# Reading a minibinder's interface with a copper-binding helical bundle

The target is a four-helix bundle copper-binding protein from Bacteroidota; its sequence may represent a single domain. The site is a largely helical surface of mixed charged and nonpolar side chains, faced by a 66-residue minibinder with two helices.

Target sequence: MSHQKFQDCIDACSECAVECSHCESECLNEQDVKMLARCIKLNHDCAAICLFAMQAMASGSEFAEKICKLCAEICTACAEECEKHAHMEHCKNCAEACRKCAVECSNMSKLSTVS

Starting binder: SGRRDRDEFEELEEELERENEEFIRKFEELLREAEEAGDEELAAAIREFIDAKRAYFRRLKALLRS

This is the structural model for those sequences.
Amino acid sequence: MSHQKFQDCIDACSECAVECSHCESECLNEQDVKMLARCIKLNHDCAAICLFAMQAMASGSEFAEKICKLCAEICTACAEECEKHAHMEHCKNCAEACRKCAVECSNMSKLSTVS
Amino acid sequence: SGRRDRDEFEELEEELERENEEFIRKFEELLREAEEAGDEELAAAIREFIDAKRAYFRRLKALLRS
């Protein structure tokens, strides 16, 4: 029984959703919003799927692993975009959370490949 | 060079639209799987998720135009 790995992914998704939501809000306050448009969109998408994945895992959804696969893909894309703007603290912090979340979600998605 | 400035903005919007559609397509595939499994609560949640993403993208595009 490996509920610790399951909980680690939930915790990473929760932290990632918070950091991505904060980063989105801060990016919208920057002077050159158009330069940050993709960052803003990906932060929003990443926060949304992290919350969705957390709920699916907590509720025991049979689709939790497939949702985590999508979450890992989006978190990776978000981290890559935020790293382009790492001179801003909120983007640096968000990228770190997204990278951690992508690893945990990728580990969760591997459970479905065993079957 | 004026083409470059205007085209870069149009290219950004087009790229974001394409990425948003790809994102939504992945959730539409998940929706179909949930429906096939008979998981109506998850299917409803995914539909609401997709609707919210579409609404968000419309707001983002409006922001970028201003």
């Amino acid at each position: 029984m490996s509920h610790q790995k399951f909980q680690d992914c939930i915790d990473a998704c929760s932290e990632c959703a918070v950091e991505c939501s904060h980063c989105e809000s801060e990016c919208l306050n920057e002077q050159d919003v158009k330069m940050l448009a993709r960052c803003i969109k990906l932060n929003h998408d990443c926060a949304a799927i992290c919350l969705f994945a957390m709920q699916a895992m907590a509720s025991g959804s049979e689709f939790a692993e497939k949702i985590c696969k999508l979450c890992a893909e989006i978190c990776t894309a978000c981290a890559e975009e935020c790293e382009k703007h790492a001179h801003m603290e909120h983007c640096k912090n968000c990228a770190e959370a997204c990278r951690k979340c992508a690893v945990e979600c990728s580990n969760m998605s591997k459970l479905s490949t065993v079957s | 060079s004026g083409r470059r400035d205007r085209d870069e903005f149009e290219e950004l919007e087009e790229e974001l639209e394409r990425e948003n559609e790809e994102f939504i397509r992945k959730f539409e595939e998940l929706l179909r799987e949930a429906e096939e499994a008979g998981d109506e609560e998850l299917a409803a949640a995914i539909r609401e998720f997709i609707d919210a993403k579409r609404a968000y993208f419309r707001r983002l595009k409006a922001l970028l135009r201003s």

All structures and outcomes here are computed predictions, plausible but unverified by measurement.

Each trial edits the reference, the best design so far. Edited residues always belong to the binder.

## The two helical faces

Problem 1. Would alanine in place of Glu19, arginine in place of Phe23 and serine in place of Ala37 be a gain or a loss for binding?

Solution. A large predicted loss, with no reliable bound arrangement. These helix 1 edits remove a salt bridge to target Arg38 and alter side chains resting on target Asp45, Ile74 and Phe63. Arginine may suit Ile74 poorly, but no edit is isolated.

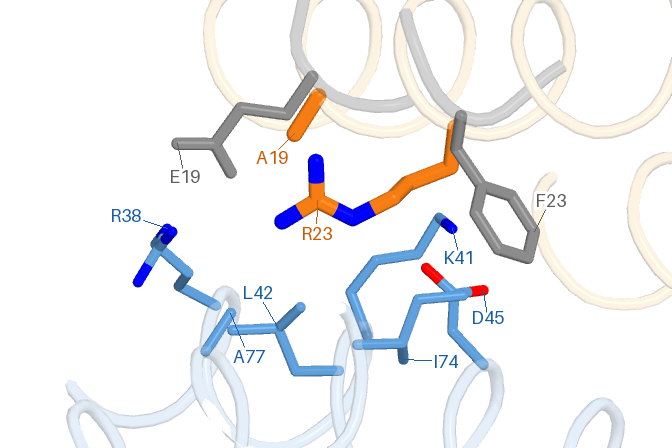
Arginine in place of Phe23 and alanine in place of Glu19 near target Arg38, Asp45 and Ile74, with old side chains gray, new ones orange and target residues blue. The close-ups each come from a single predicted structure, whose polar contacts are dashed; the text counts only contacts that most of the models share.

Problem 2. What do glutamate in place of Asp51 and tryptophan in place of Tyr56 do to affinity?

Solution. They leave predicted affinity about unchanged. On helix 2, position 51 makes no lasting contact either way. Tryptophan keeps tyrosine's hydrogen bond to target Glu24, adds one to His44 and reaches Ile40 and Lys41. The contacts do not explain why no gain follows.

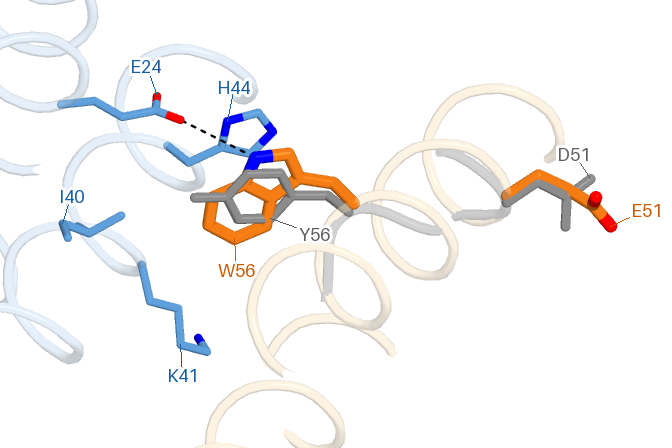
Tryptophan in place of Tyr56 and glutamate in place of Asp51, with target Glu24, Ile40, Lys41 and His44.

Problem 3. How does a variant with methionine in place of Phe9, phenylalanine in place of Leu30 and isoleucine in place of Phe49 compare with the reference?

Solution. It is predicted to fall short. Positions 9 and 30 keep their partners, but Ile49 holds only target Phe52, giving up Ala48 and Ile49, and binder Ala45 leaves Phe52. Thinner coverage of this nonpolar patch may contribute.

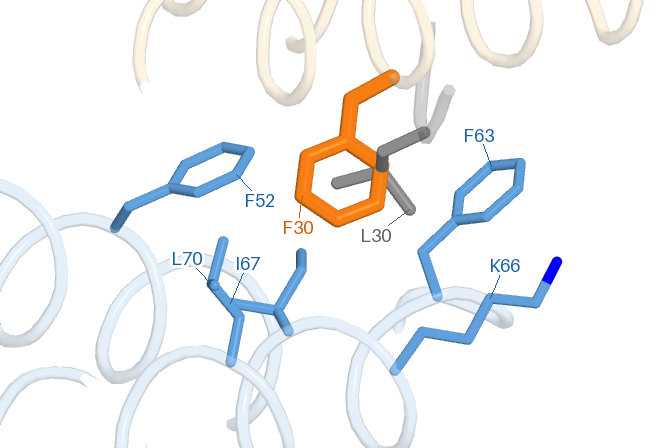
Phenylalanine in place of Leu30, with target Phe63, Lys66 and Ile67.

## Along helix 2 and across to helix 1

Problem 4. Do valine in place of Leu42 and phenylalanine in place of Leu60 help or hurt?

Solution. They are predicted to help, and this variant becomes the reference. Valine retains the contact with target Phe63. Leu60 lay against target Lys41, whereas the ring also covers Ala37 and Ile40, and binder Asn20 gains a hydrogen bond to Lys41. Broader nonpolar burial is a plausible reason, though the edits share the credit.

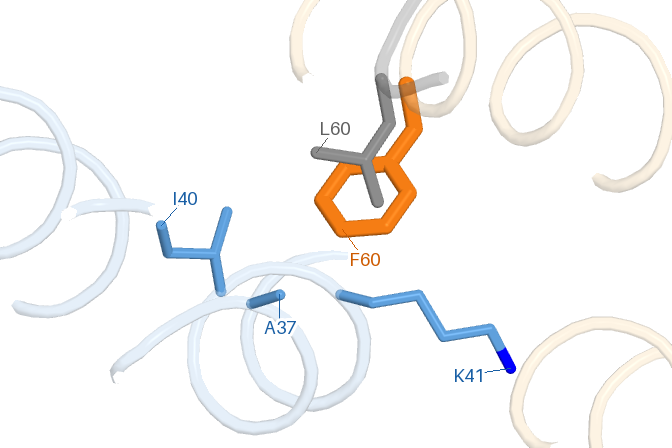
Phenylalanine in place of Leu60, with target Ala37, Ile40 and Lys41.

Problem 5. Would phenylalanine in place of Tyr56 and valine in place of Leu63 be a gain or a loss?

Solution. A predicted loss. Without its hydroxyl, the ring cannot hydrogen-bond to target Glu24, and it also leaves Lys41, as does the hydrogen bond from binder Asn20. Valine gives up a faint touch on target Leu28. The missing donor is a likely contributor.

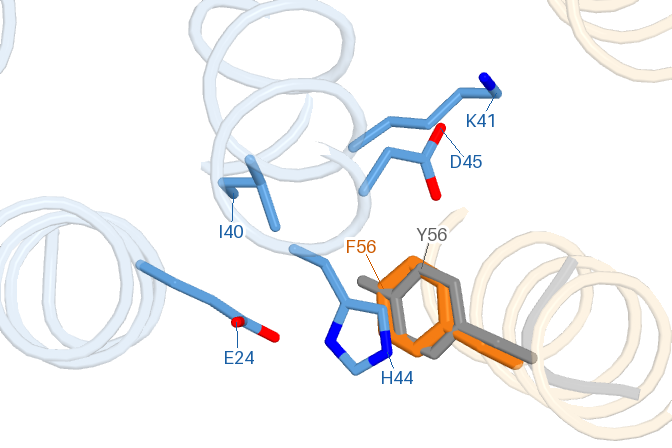
Phenylalanine in place of Tyr56, with target Glu24, Lys41 and His44.

Problem 6. What do aspartate in place of Phe9 and tryptophan in place of both Phe23 and Phe27 do to affinity?

Solution. They leave it about unchanged in the model. Asp9 adds a salt bridge to target Lys34, and Trp23 keeps Glu73 and Ile74. Trp27 holds target Ile49 and Leu70 while trading Ile74 for Phe52 and Ile67. This stretch seems to accommodate larger rings.

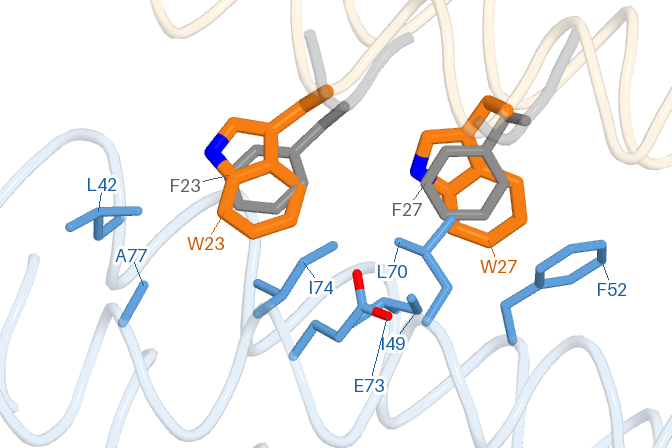
Tryptophan in place of Phe27 and Phe23, with target Ile49, Phe52, Leu70 and Ile74.

Problem 7. How does a variant with histidine in place of Val42 and leucine in place of Ala45 compare with the reference?

Solution. Its predicted affinity falls short. Both positions keep their target partners, Phe63 and Phe52 respectively, and histidine adds a hydrogen bond to the loop residue Ser61. Those contacts leave the drop unexplained; crowding is one possibility.

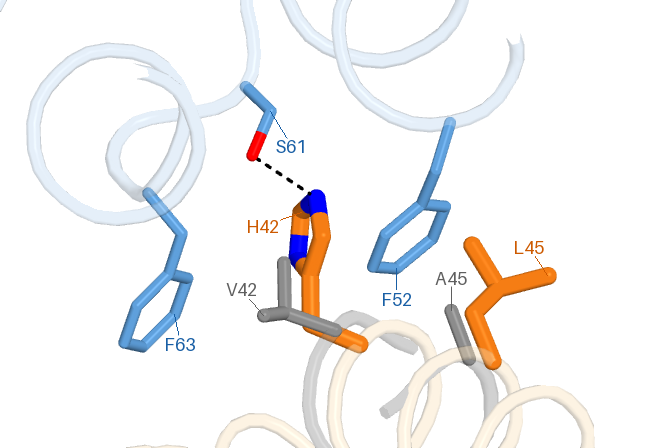
Histidine in place of Val42 and leucine in place of Ala45, with target Phe52, Ser61 and Phe63.

## Around target Lys41 and Phe63

Problem 8. Do glutamine in place of Asn20, serine in place of Lys26 and leucine in place of Phe57 help or hurt?

Solution. Neither, by prediction. The hydrogen bond from position 20 to target Lys41 and the salt bridge from position 26 to target Glu73 disappear, but all the edited positions keep their packing. New contacts from binder Leu12 and Leu16 may compensate.

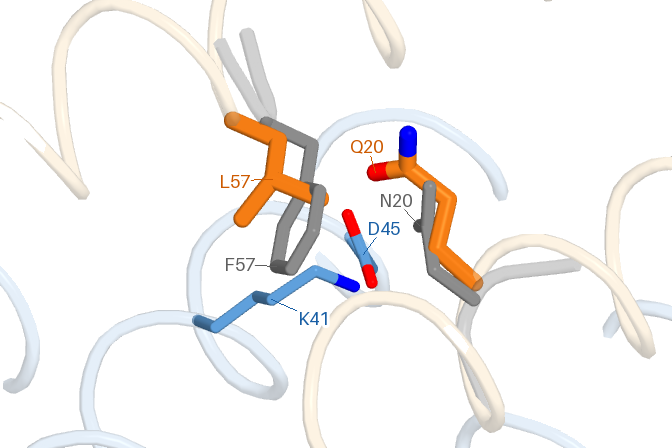
Glutamine in place of Asn20 and leucine in place of Phe57, with target Lys41 and Asp45.

Problem 9. Would glutamate in place of Leu16 and aspartate in place of Phe60 be a gain or a loss?

Solution. A large predicted loss. Leu16 lay along target Arg38, and Phe60 covered Ala37, Ile40 and Lys41; the acids merely graze this surface. Despite its positive charge, the patch probably needs nonpolar cover, since arginine and lysine have long hydrocarbon stems.

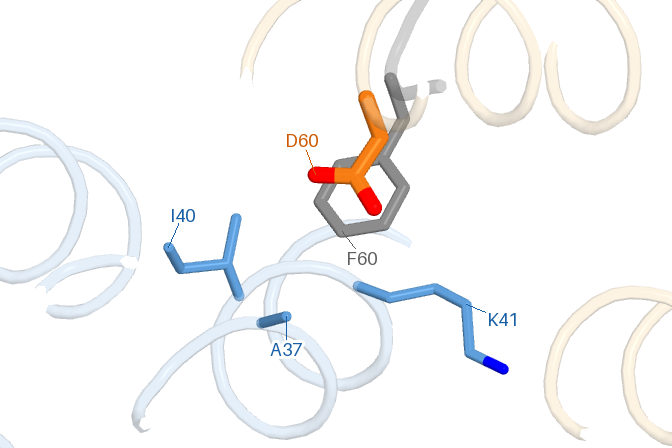
Aspartate in place of Phe60, with target Ala37, Ile40 and Lys41.

Problem 10. What do tryptophan in place of both Phe9 and Leu30 and aspartate in place of Asn20 do to affinity?

Solution. They lower predicted affinity. Trp9 stays on target Lys34, and Trp30 adds Leu70 to leucine's partners. Asp20 turns the hydrogen bond with target Lys41 into a salt bridge but sits near the like-charged Asp45. Repulsion there, or bulk at position 30, could be responsible.

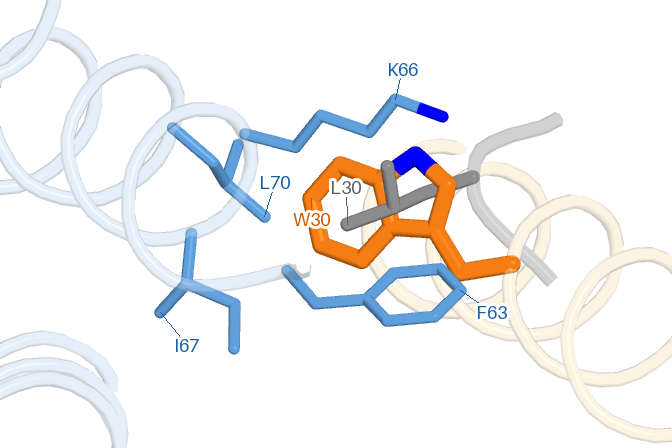
Tryptophan in place of Leu30, with target Phe63, Lys66, Ile67 and Leu70.

Problem 11. How does a variant with leucine in place of Asp5 and glycine in place of Ala34 compare with the reference?

Solution. It matches the reference closely in predicted affinity. Position 5, in a loop, has no stable target contact either way. Glycine only brushes target Phe63, where alanine's methyl group rested, suggesting that this contact matters little.

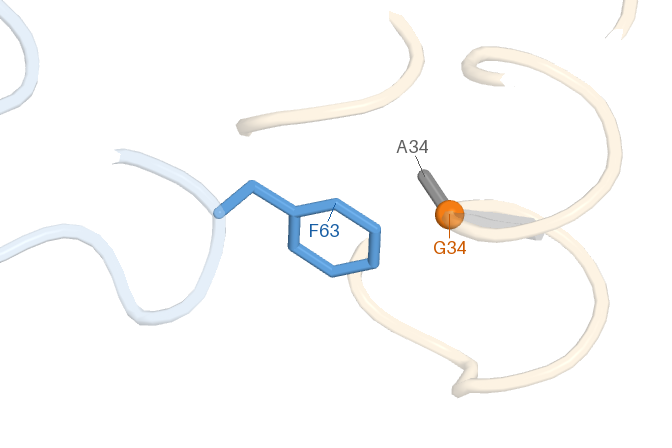
Glycine in place of Ala34, with target Phe63.

Problem 12. Do valine in place of Leu12 and leucine in place of Phe60 help or hurt?

Solution. Neither, in the model. Position 12 only skims the target before and after. Leu60 keeps target Ile40 and Lys41 but loses Ala37, which binder Leu16 picks up. With valine at 12, then, the ring appears dispensable.

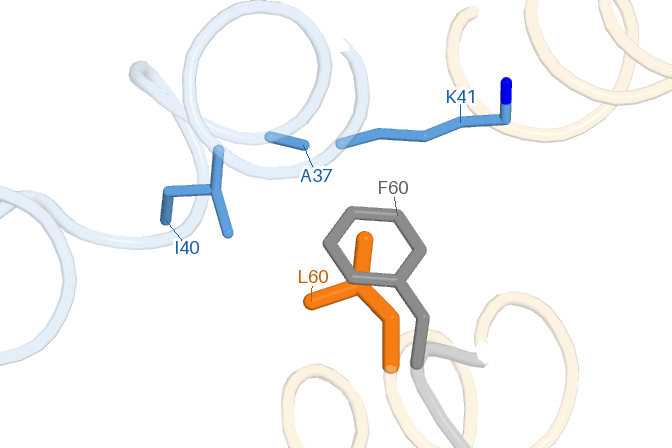
Leucine in place of Phe60, with target Ala37, Ile40 and Lys41.

Problem 13. Would isoleucine in place of Leu16, tyrosine in place of Leu30 and threonine in place of Ile46 be a gain or a loss?

Solution. A predicted loss. Ile16 spreads from target Arg38 to Ala37 and Lys41, and Tyr30 trades target Lys66 for Phe52. Smaller, polar Thr46 scarcely reaches Phe52, which isoleucine covered. That may cost nonpolar burial, although every variant with a ring at position 30 also fares worse.

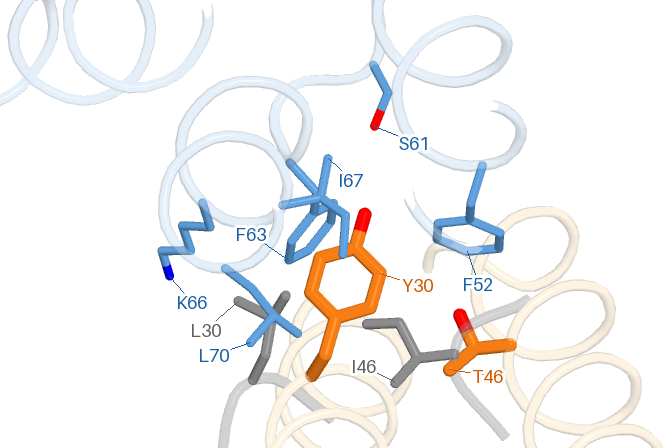
Tyrosine in place of Leu30 and threonine in place of Ile46, with target Phe52, Phe63, Lys66 and Ile67.

## Around target Arg38 and His44

Problem 14. What do tryptophan in place of Leu16, isoleucine in place of Asp39 and threonine in place of Tyr56 do to affinity?

Solution. They sharply lower predicted affinity. Trp16 stays on target Arg38, and Ile39, in a loop, adds target Glu62 to its contact with Phe63. Thr56 retains target His44 but loses Glu24 and Lys41, probably because it is too short to stand in for tyrosine.

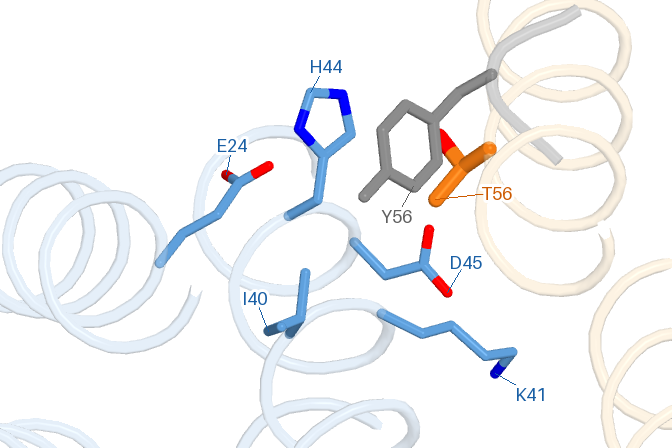
Threonine in place of Tyr56, with target Glu24, Lys41 and His44.

Problem 15. How does a variant with glutamine in place of Glu19 and alanine in place of Leu64 compare with the reference?

Solution. It is predicted to fall far short, and the model cannot place it with confidence. Glutamine lacks the charge that paired with target Arg38, and alanine lacks the bulk that met target Ala37. Either could matter.

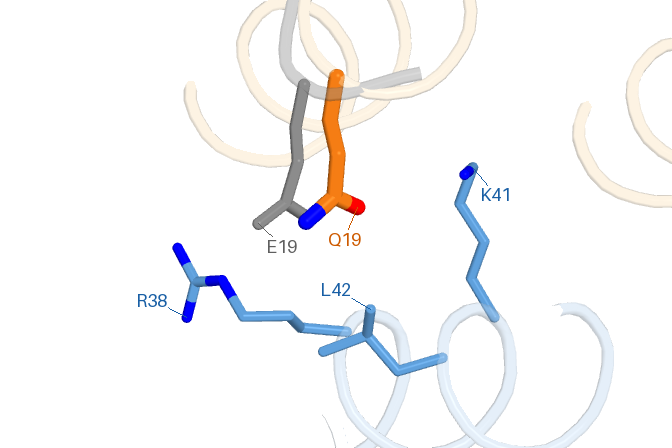
Glutamine in place of Glu19, with target Arg38 and Lys41.

Problem 16. Do isoleucine in place of Glu19, glutamine in place of Lys53 and tryptophan in place of Tyr56 help or hurt?

Solution. They are predicted to help, and this variant becomes the reference. Ile19 lies along target Arg38 and Lys41, while binder Glu15 takes over the salt bridge to Arg38, so position 19 need not be acidic. Gln53 forfeits a salt bridge to target Asp45 but removes a positive charge near Lys41. Trp56 again hydrogen-bonds to target Glu24 and His44. Since tryptophan brings no gain in trial 2, the benefit may depend on its companions.

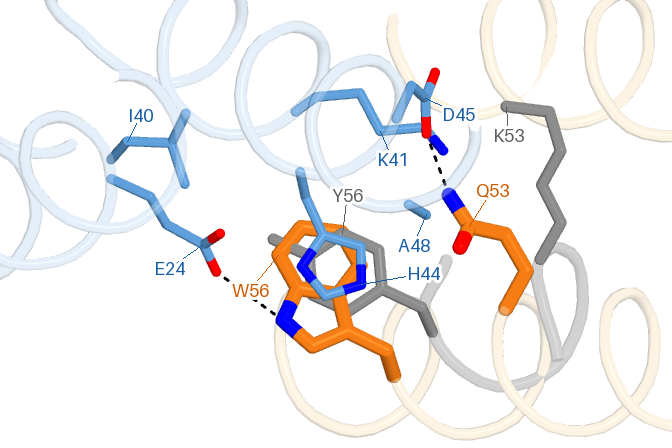
Tryptophan in place of Tyr56 and glutamine in place of Lys53, with target Glu24, Lys41, His44 and Asp45.

Problem 17. Would alanine in place of Glu15 and glutamine in place of Asn20 be a gain or a loss?

Solution. A large predicted loss, with no dependable bound structure. Glu15 paired with target Arg38, and Asn20 hydrogen-bonded to target Lys41. Glutamine at 20 is tolerated in trial 8, so suspicion falls on losing the acid, though the backgrounds differ.

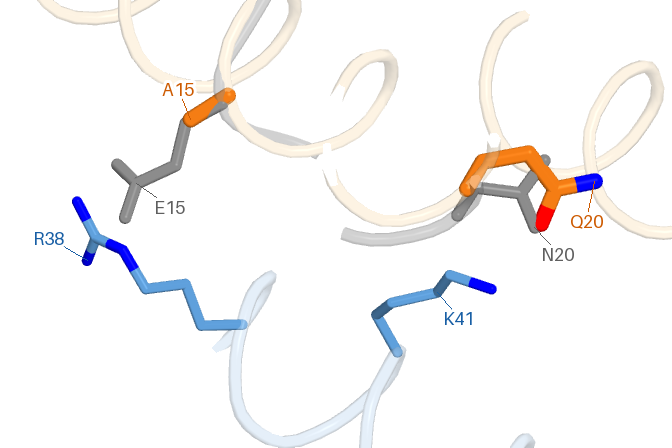
Alanine in place of Glu15 and glutamine in place of Asn20, laid onto the reference's pose, with target Arg38 and Lys41.

Problem 18. What do alanine in place of Leu12 and leucine in place of Phe60 do to affinity?

Solution. They lower predicted affinity. In this reference Leu12 rests on target Lys34 and Ala37, and Phe60 on Ala37 and Ile40. Both replacements leave Ala37 and make only glancing contacts. Unlike trial 12, this pair may remove too much cover from one patch.

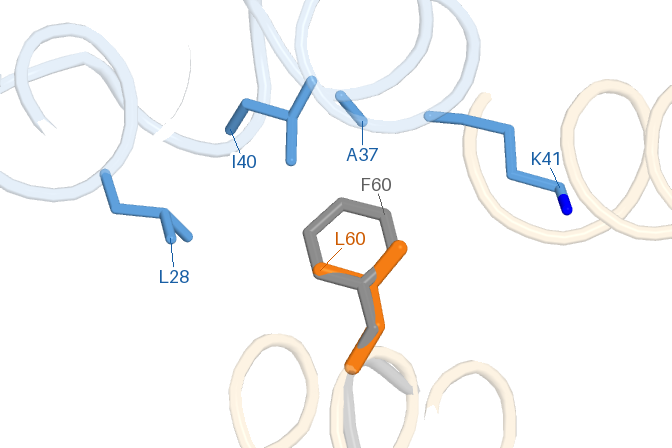
Leucine in place of Phe60, with target Leu28, Ala37 and Ile40.

## What this target wants

The best design comes from trial 16 and carries Ile19, Val42, Gln53, Trp56 and Phe60. It is predicted to bind far better than the start, with a confidently modelled interface.

Final binder: SGRRDRDEFEELEEELERINEEFIRKFEELLREAEEAGDEEVAAAIREFIDAQRAWFRRFKALLRS

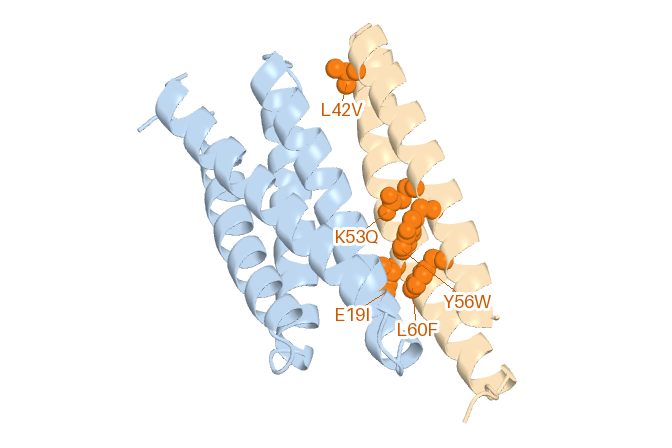
The final complex, with the target pale blue, the binder pale orange and side chains that differ from the start as orange spheres.

The predictions favor nonpolar cover from binder positions 12, 16, 19, 60 and 64 over target Ala37, Ile40 and the stems of Lys34, Arg38 and Lys41. They favor an acid within reach of Arg38, here Glu15, and a ring at 56 that can donate a hydrogen bond to Glu24.

Across the target's nonpolar patch, from Ile49 and Phe52 to Phe63, Ile67 and Ile74, they favor aromatics at binder 23, 27 and 49, leucine at 30, isoleucine at 46, and compact side chains at 42 and 45.

Because every trial combines edits, the cautions are inferences. The predictions disfavor acids at 16 and 60, rings at 30, loss of the donor at 56, and shrinking the side chains around target Ala37 too far. An added hydrogen bond or salt bridge is no guarantee of a predicted gain.